# Fitting an antibody to the loop surface of ThiS

The surface this antibody covers on ThiS, a bacterial sulfur carrier protein, is mostly loop. It offers a cluster of arginines and a histidine, with acidic side chains nearby and short pieces of helix and strand completing the patch.

The target sequence: MNIVVNGCERDVPEDVTVADLIKLVGHAPDGRGIAAARNGEVVNRHRWGATAVEEGDRVEILGAVQGG

The starting antibody Fv: VH: EVQLVESGGGLVQPGGSLKLSCAASGFTLGNYWIHWVRQASGKGLEWVGRIERKSNSGATAYAASMRGRLTISRDDSKNTAFLQMNSLKSDDTAMYYCVIEKDIVFAQWGQGTLVTVSS VL: DIVMTQSPLSLSVTPGEPASISCRSSQSLLDDYDGNSLEWYLQKPGQSPQPLIYLISNRVSGVPDRFSGSGSGTDFTLKIIRVEAEDAGTYYCMQLGPKSETFGQGTRLEIK

A model of the two together, with the target as the first chain:
């Protein structure tokens, strides 16, 4: 499926979660200093793994990209 | 049609064990976190526990009052989740619901299966 | 576990009048990043519960705009600006957090 991550189009598997996208982009294994929003709504850190993305979703992942 | 159907409820003696099942049809259960919620007759809702999707960790969490007596598991190949209950007490008598979390909301509920713990 | 306390536990409202239900948490619910979600559910007689509000104030798709949620810290409110007959049932607040989820004890809304 096609989604937008931080303003860039990406083709990702159908069952991808926000947690998976953070691993792809953020490089912070414990999620510290990372914030995520899906279609303008904040996704709480403890629910990243429960939040599936859908075709055409816009996901914003913000924060420091530092080793863990 | 999207459905969640609980089964395995019934009458059990105090100290006994029971395994509840939650079967999904019309969608892939493996994509979701699964919760169990119970409701005693004439009482409010009580969260029992959850299991995460296996692709994230399959981790479980339980209400403090339930820890040590319950095990939540899933078999995604059979599109089914389970609640194993041990050391049952009379105050465990309730309707038990299987629930799907979608977008941080308890979006899809089953019809429930009744557990009665009585001597 | 976080205890959620609702008040009142029961109310009876004339159609067209407002209703307000309070929910208080035993500890502060954090903001959206590391915090707990505060949600509202309606269980109509003979039915499974249905979601109304998530993240304090966001209406679930299909929920009428006469329902609104507000609050912060430990104090949260669900308001219905003009109650209708179909709104009868038991309302629950719930916190959804990293360690556990917890419901309030429920508020029964009856229509006069």
């Amino acid at each position: 499926m096609n989604i937008v991550v931080n303003g860039c189009e990406r083709d990702v598997p159908e069952d991808v979660t926000v947690a998976d996208l953070i691993k792809l982009v953020g490089h912070a294994p414990d999620g510290r200093g990372i914030a995520a929003a899906r279609n303008g709504e904040v996704v709480n850190r403890h629910r990243w793994g429960a939040t599936a993305v859908e075709e055409g979703d816009r996901v914003e992942i913000l924060g420091a990209v530092q080793g863990g | 049609e999207v459905q969640l159907v609980e089964s395995g409820g019934g009458l059990v003696q105090p100290g006994g064990s029971l395994k509840l099942s939650c079967a999904a049809s019309g969608f892939t259960l493996g994509n979701y976190w699964i919760h169990w919620v119970r409701q005693a007759s004439g009482k409010g809702l009580e969260w029992v526990g959850r299991i995460e999707r296996k692709s994230n960790s399959g981790a479980t969490a339980y209400a403090a009052s339930m820890r040590g007596r319950l095990t939540i598991s899933r078999d995604d190949s059979k599109n089914t989740a389970f609640l194993q209950m041990n050391s049952l007490k009379s105050d465990d008598t309730a309707m038990y619901y299987c629930v799907i979390e979608k977008d941080i909301v308890f979006a899809q509920w089953g019809q429930g299966t009744l557990v009665t713990v009585s001597s | 576990d976080i205890v959620m306390t609702q008040s009142p536990l029961s109310l009876s409202v004339t159609p067209g009048e407002p209703a307000s239900i309070s929910c208080r948490s035993s500890q502060s619910l954090l903001d959206d990043y590391d915090g707990n979600s505060l949600e509202w559910y309606l269980q109509k007689p003979g039915q499974s519960p249905q979601p109304l509000i998530y993240l304090i104030s966001n209406r679930v798709s299909g929920v009428p705009d006469r329902f609104s949620g507000s609050g912060s810290g430990t104090d949260f409110t669900l308001k219905i600006i003009r109650v209708e007959a179909e709104d009868a049932g038991t309302y629950y607040c719930m916190q959804l957090g990293p360690k556990s989820e917890t419901f309030g004890q429920g508020t029964r809304l009856e229509i006069k």

Every structure and binding effect here is a computed prediction, and none is an experimental finding. Binder residues are labelled heavy or light, the rest belong to the target, and numbering runs sequentially along each chain.

At the start, target R47 forms salt bridges with heavy E101 and light E101, while heavy W33, heavy I104 and light L96 lie against it. The CDR-L1 loop meets target N44, R45 and H46. Heavy R53 pairs with target D15, and heavy D103 with target R38. Each variant builds on the best design so far.

## Light Y33D and light N58K

The variant with light Y33D and light N58K is predicted to engage the target more strongly than the starting design does. Light Y33 rests on target A35 and shares a backbone hydrogen bond with R45; the aspartate trades these for a salt bridge to R45. In CDR-L2, the lysine turns a glancing contact with target E41 into packing and a salt bridge.

Light D34 also adjusts, giving up its salt bridge to R45 to lie against H46 and hydrogen bond to the backbone of both. Better charge matching may explain the gain, though neither mutation is tested alone. Both carry forward.

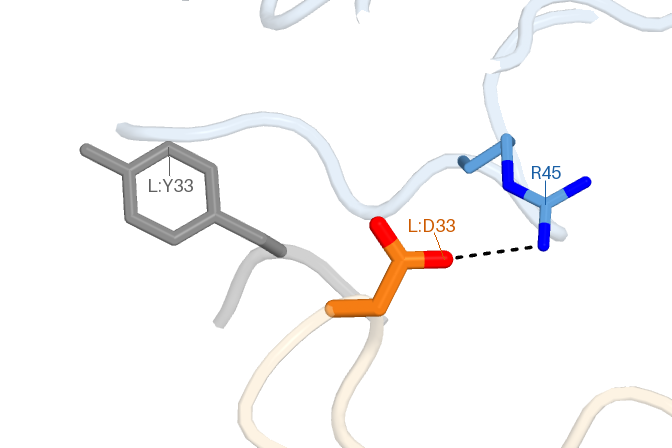
Light Y33D beside target R45, with the old binder laid onto the new pose, the old side chain gray, the new one orange and the target blue. The close-ups each come from a single predicted structure, whose polar contacts are dashed; a bond that most other predictions lack is treated as absent in the text.

## Light L96V and light E101D

When you put light L96V and light E101D into the binder, predicted affinity falls. Both CDR-L3 side chains get shorter yet keep their contacts with target R47, while light D34 loses its backbone hydrogen bonds and its packing against H46. The shorter pair may shift how the light chain sits. Neither is kept.

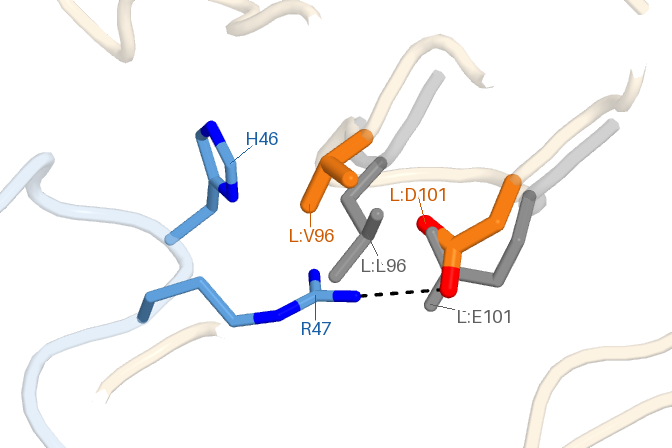
Light L96V and light E101D with target H46 and R47.

## Heavy I34M and light K58N

With heavy I34M and light K58N in place, modelled binding is about the same as for the best design so far. Heavy position 34 has no lasting target contact either way. Restoring the asparagine removes the packing and salt bridge with target E41, and light D34 lets go of H46. This suggests that the lysine's bridge is dispensable, although the design stays as it is.

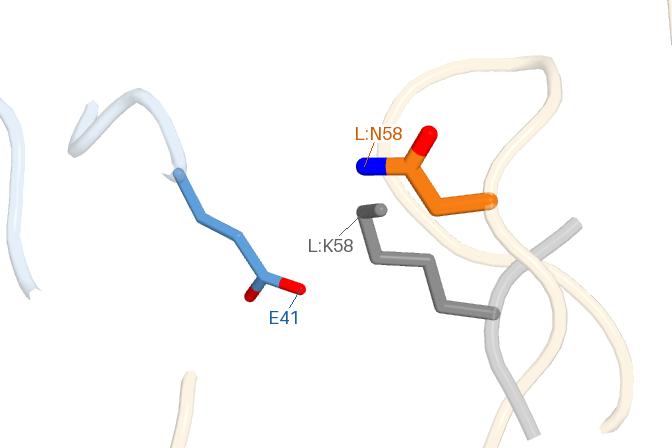
Light K58N next to target E41.

## Heavy S55P and heavy N56R

Heavy S55P with heavy N56R is a probable impairment, according to the prediction. In CDR-H2, heavy position 55 stays clear of the target, while the arginine swaps the asparagine's contact with G49 for packing and a salt bridge with D20. Losing G49, or constraining the loop with proline, may cost more than the new bridge returns. Both mutations are dropped.

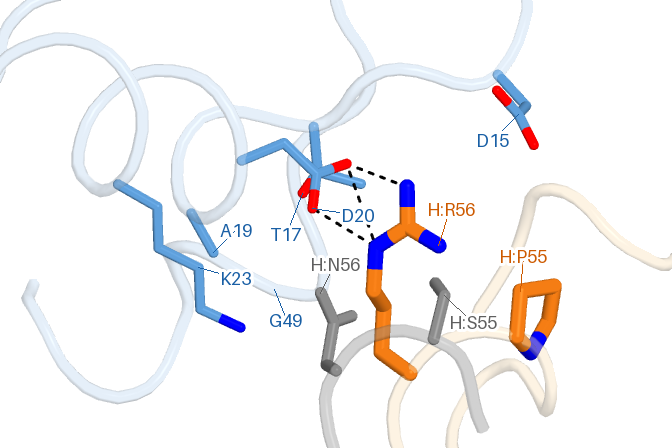
Heavy S55P and heavy N56R with target D15, T17, A19, D20, K23 and G49.

## Heavy E101Y

Adding heavy E101Y is expected to make binding much weaker. The CDR-H3 glutamate lies against target R47 and balances its charge, whereas tyrosine is bulkier and neutral. The variant cannot be placed reliably on the target, so blaming the lost charge pair is an inference. The glutamate stays.

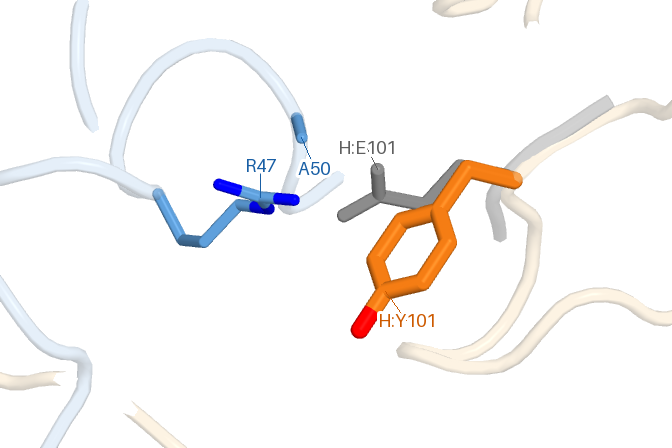
Heavy E101Y, laid onto the earlier design's pose, near target R47 and A50.

## Heavy W33N

Heavy W33N modifies CDR-H1, and computed affinity falls steeply. The tryptophan spans target R47, G49 and A50 and hydrogen bonds to the G49 backbone. Asparagine can also donate a hydrogen bond, but probably cannot replace that broad ring surface. No dependable bound structure emerges, and the tryptophan is retained.

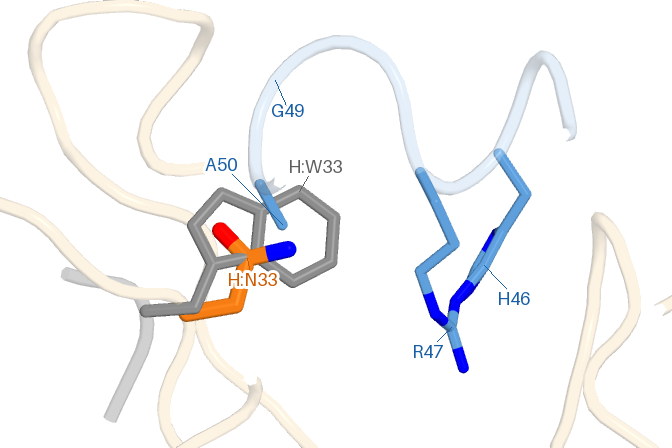
Heavy W33N with target H46, R47, G49 and A50.

## Heavy R50Y and heavy R53V

The variant with heavy R50Y and heavy R53V is predicted to engage the target far less strongly than the best design so far. Heavy R50 sits near the like charge of target R47, so replacing it could ease repulsion. Heavy R53, however, holds D15 by a salt bridge and a backbone hydrogen bond, and leans on T17. Losing those contacts may dominate, but the variant's placement is uncertain and the two effects cannot be separated. Both arginines remain.

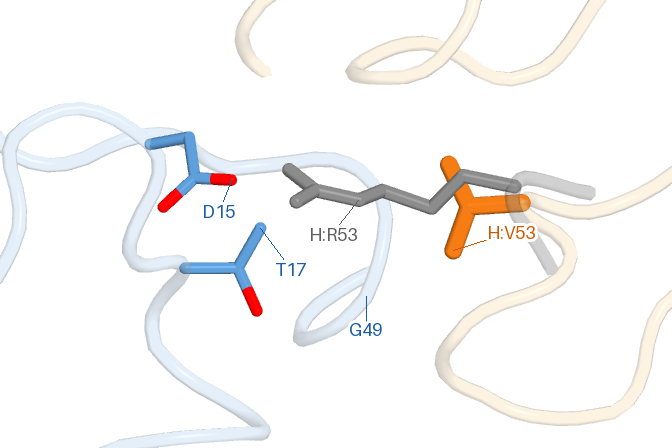
Heavy R53V, laid onto the earlier design's pose, near target D15, T17 and G49.

## Light E101L

When you put light E101L into the binder, modelled affinity drops sharply. Leucine cannot reproduce the glutamate's salt bridge to target R47, and the complex has no trustworthy arrangement to inspect. R47 seems to need a negative partner from each chain, and the mutation is discarded.

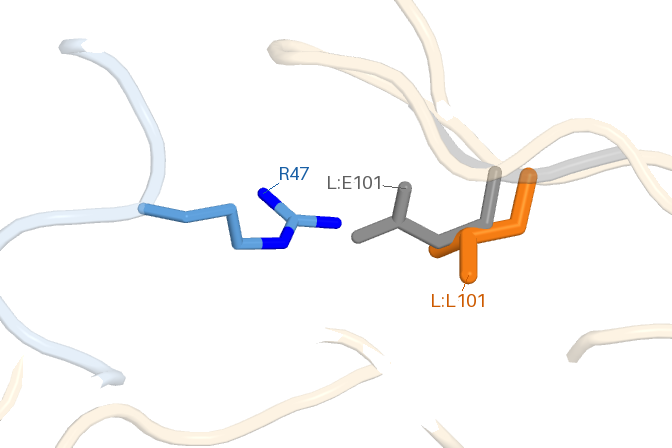
Light E101L beside target R47.

## Heavy I104R and light K58L

With heavy I104R and light K58L in place, predicted binding is about level with the best design so far. The leucine still touches target E41 but cannot pair with its charge. The arginine keeps the isoleucine's contact with R47, bridges to E41 and hydrogen bonds to the V42 backbone. Light D34 loses its hydrogen bond to the R45 backbone. Gains and losses may cancel as E41 changes partners, and neither mutation is adopted.

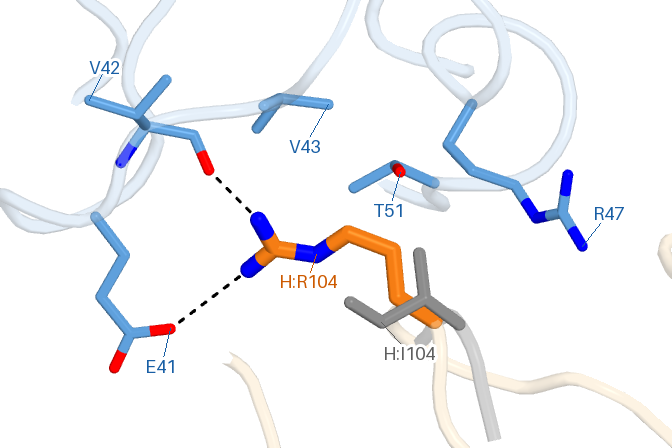
Heavy I104R among target E41, V42, V43, R47 and T51.

## Light D34F and light P98T

For light D34F with light P98T, the prediction is a large impairment. Light D34 lies against target R45 and H46 and hydrogen bonds to their backbone, while light P98 rests on H46. Phenylalanine removes a polar side chain and threonine may loosen CDR-L3. Either could be responsible, since the variant has no reliable bound structure. Both are set aside.

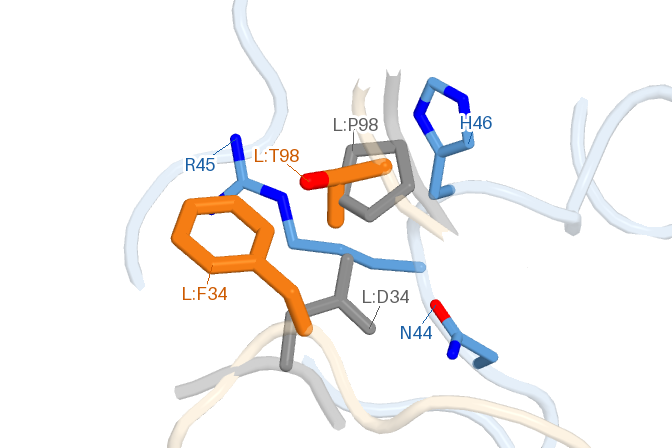
Light D34F and light P98T with target N44, R45 and H46.

## Light S37I

Adding light S37I should make binding tighter, the prediction says. The CDR-L1 serine only grazes target N44, whereas isoleucine settles against both N44 and H46. Light D34 regains its salt bridge to R45, while losing its packing there and its backbone hydrogen bonds. The branched side chain probably fills spare room, as even polar residues offer surfaces to pack against. The mutation carries forward.

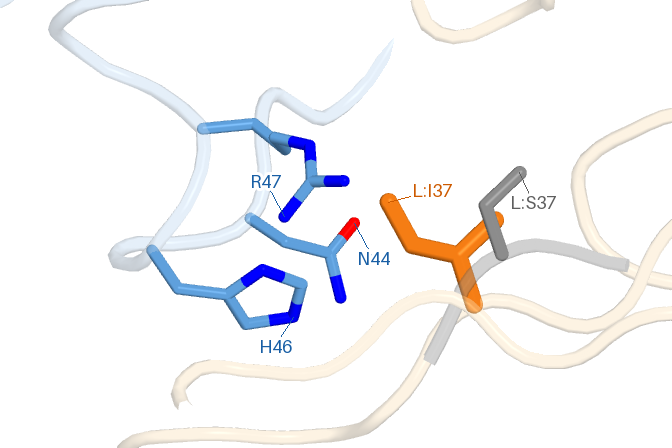
Light S37I with target N44, H46 and R47.

## Heavy N31D and light L96F

Heavy N31D and light L96F modify both chains, and computed affinity falls. The asparagine only brushes target D15, and aspartate puts a like charge beside it. Phenylalanine lies against R47, as the leucine does. Repulsion, extra bulk or both could explain the loss, and neither mutation is kept.

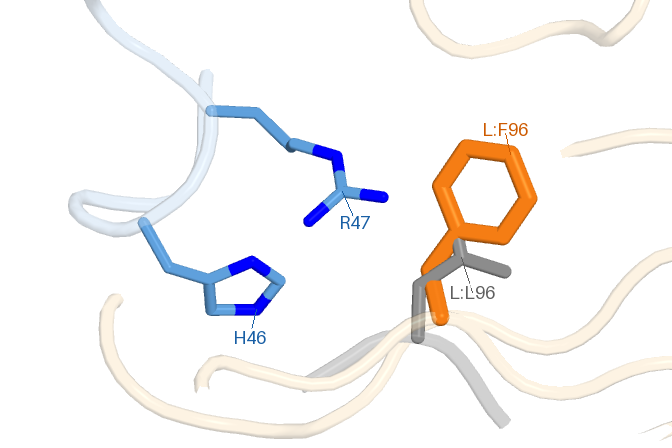
Light L96F beside target H46 and R47.

## Light L55W

The light L55W variant is predicted to engage the target less strongly than the best design so far. Tryptophan presses against target V42 and N44, which the CDR-L2 leucine scarcely reaches, and heavy K102 gains a salt bridge to E54. These added contacts do not explain the decline. The leucine stays.

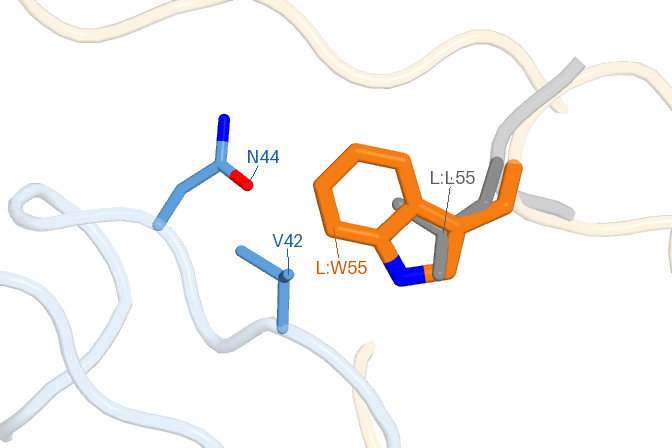
Light L55W next to target V42 and N44.

## Light L96Y

When you put light L96Y into the binder, predicted affinity falls. Tyrosine keeps the contact with target R47 and adds one with H46. Together with the valine and phenylalanine variants, this suggests that leucine's size and shape suit the site, although only tyrosine is tested alone. Light L96 is retained.

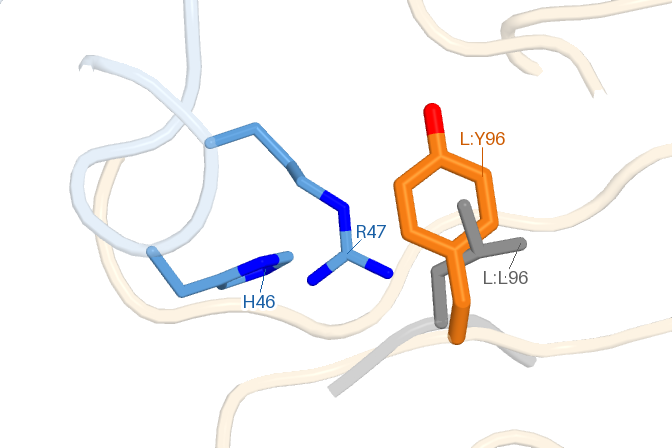
Light L96Y with target H46 and R47.

## Heavy N31S and heavy I104S

With heavy N31S and heavy I104S in place, modelled binding is stronger than for the best design so far. Heavy S31 turns a faint contact with target D15 into a hydrogen bond. Heavy I104 has no stable target contact by this stage, and its replacement only skims R47 and T51. The new bond may help, as may removing an underused hydrophobic side chain, but the credit cannot be divided. Both are kept.

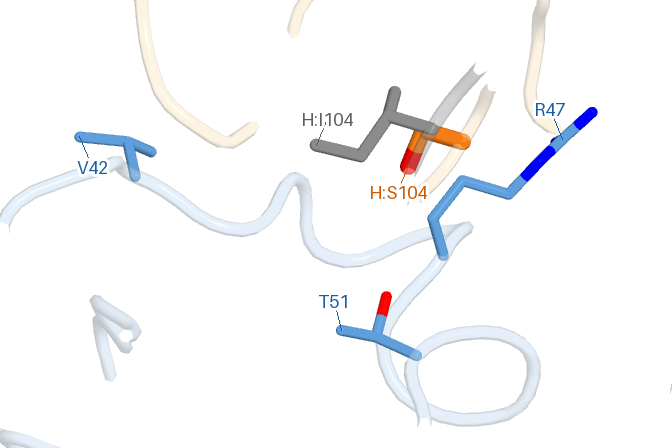
Heavy I104S near target V42, R47 and T51.

## The resulting design

The best design overall combines light Y33D, light S37I, light N58K, heavy N31S and heavy I104S. It is predicted to bind far better than the start, with moderate confidence in the modelled interface.

Its sequence: VH: EVQLVESGGGLVQPGGSLKLSCAASGFTLGSYWIHWVRQASGKGLEWVGRIERKSNSGATAYAASMRGRLTISRDDSKNTAFLQMNSLKSDDTAMYYCVIEKDSVFAQWGQGTLVTVSS VL: DIVMTQSPLSLSVTPGEPASISCRSSQSLLDDDDGNILEWYLQKPGQSPQPLIYLISKRVSGVPDRFSGSGSGTDFTLKIIRVEAEDAGTYYCMQLGPKSETFGQGTRLEIK

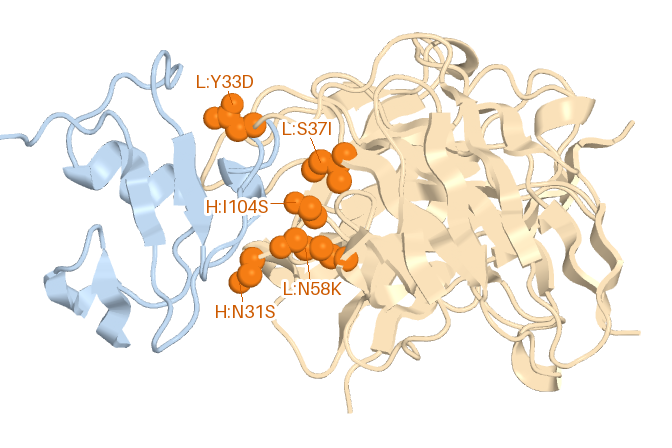
The whole final complex, with the target pale blue, the binder pale orange and side chains that differ from the start as orange spheres.

## What ThiS wants from a binder

The predictions favor an interface built around target R47, with glutamates at heavy 101 and light 101, a broad tryptophan at heavy 33 and a leucine at light 96. Along target N44 to H46, they favor an acidic CDR-L1 and a branched hydrophobic side chain at light 37.

Paired mutations give more tentative support for keeping light D34 and light P98, and for meeting target D15 with arginine at heavy 53 and a small hydrogen bond donor at heavy 31. Light 58 and heavy 104 appear more tolerant.

The predictions argue against neutralizing R47's acidic partners, shrinking heavy W33, or placing large aromatic rings at light 55 or light 96. A negative charge beside D15 is also suspect. Extra contacts alone are a poor guide, since several variants gain them and still lose predicted affinity.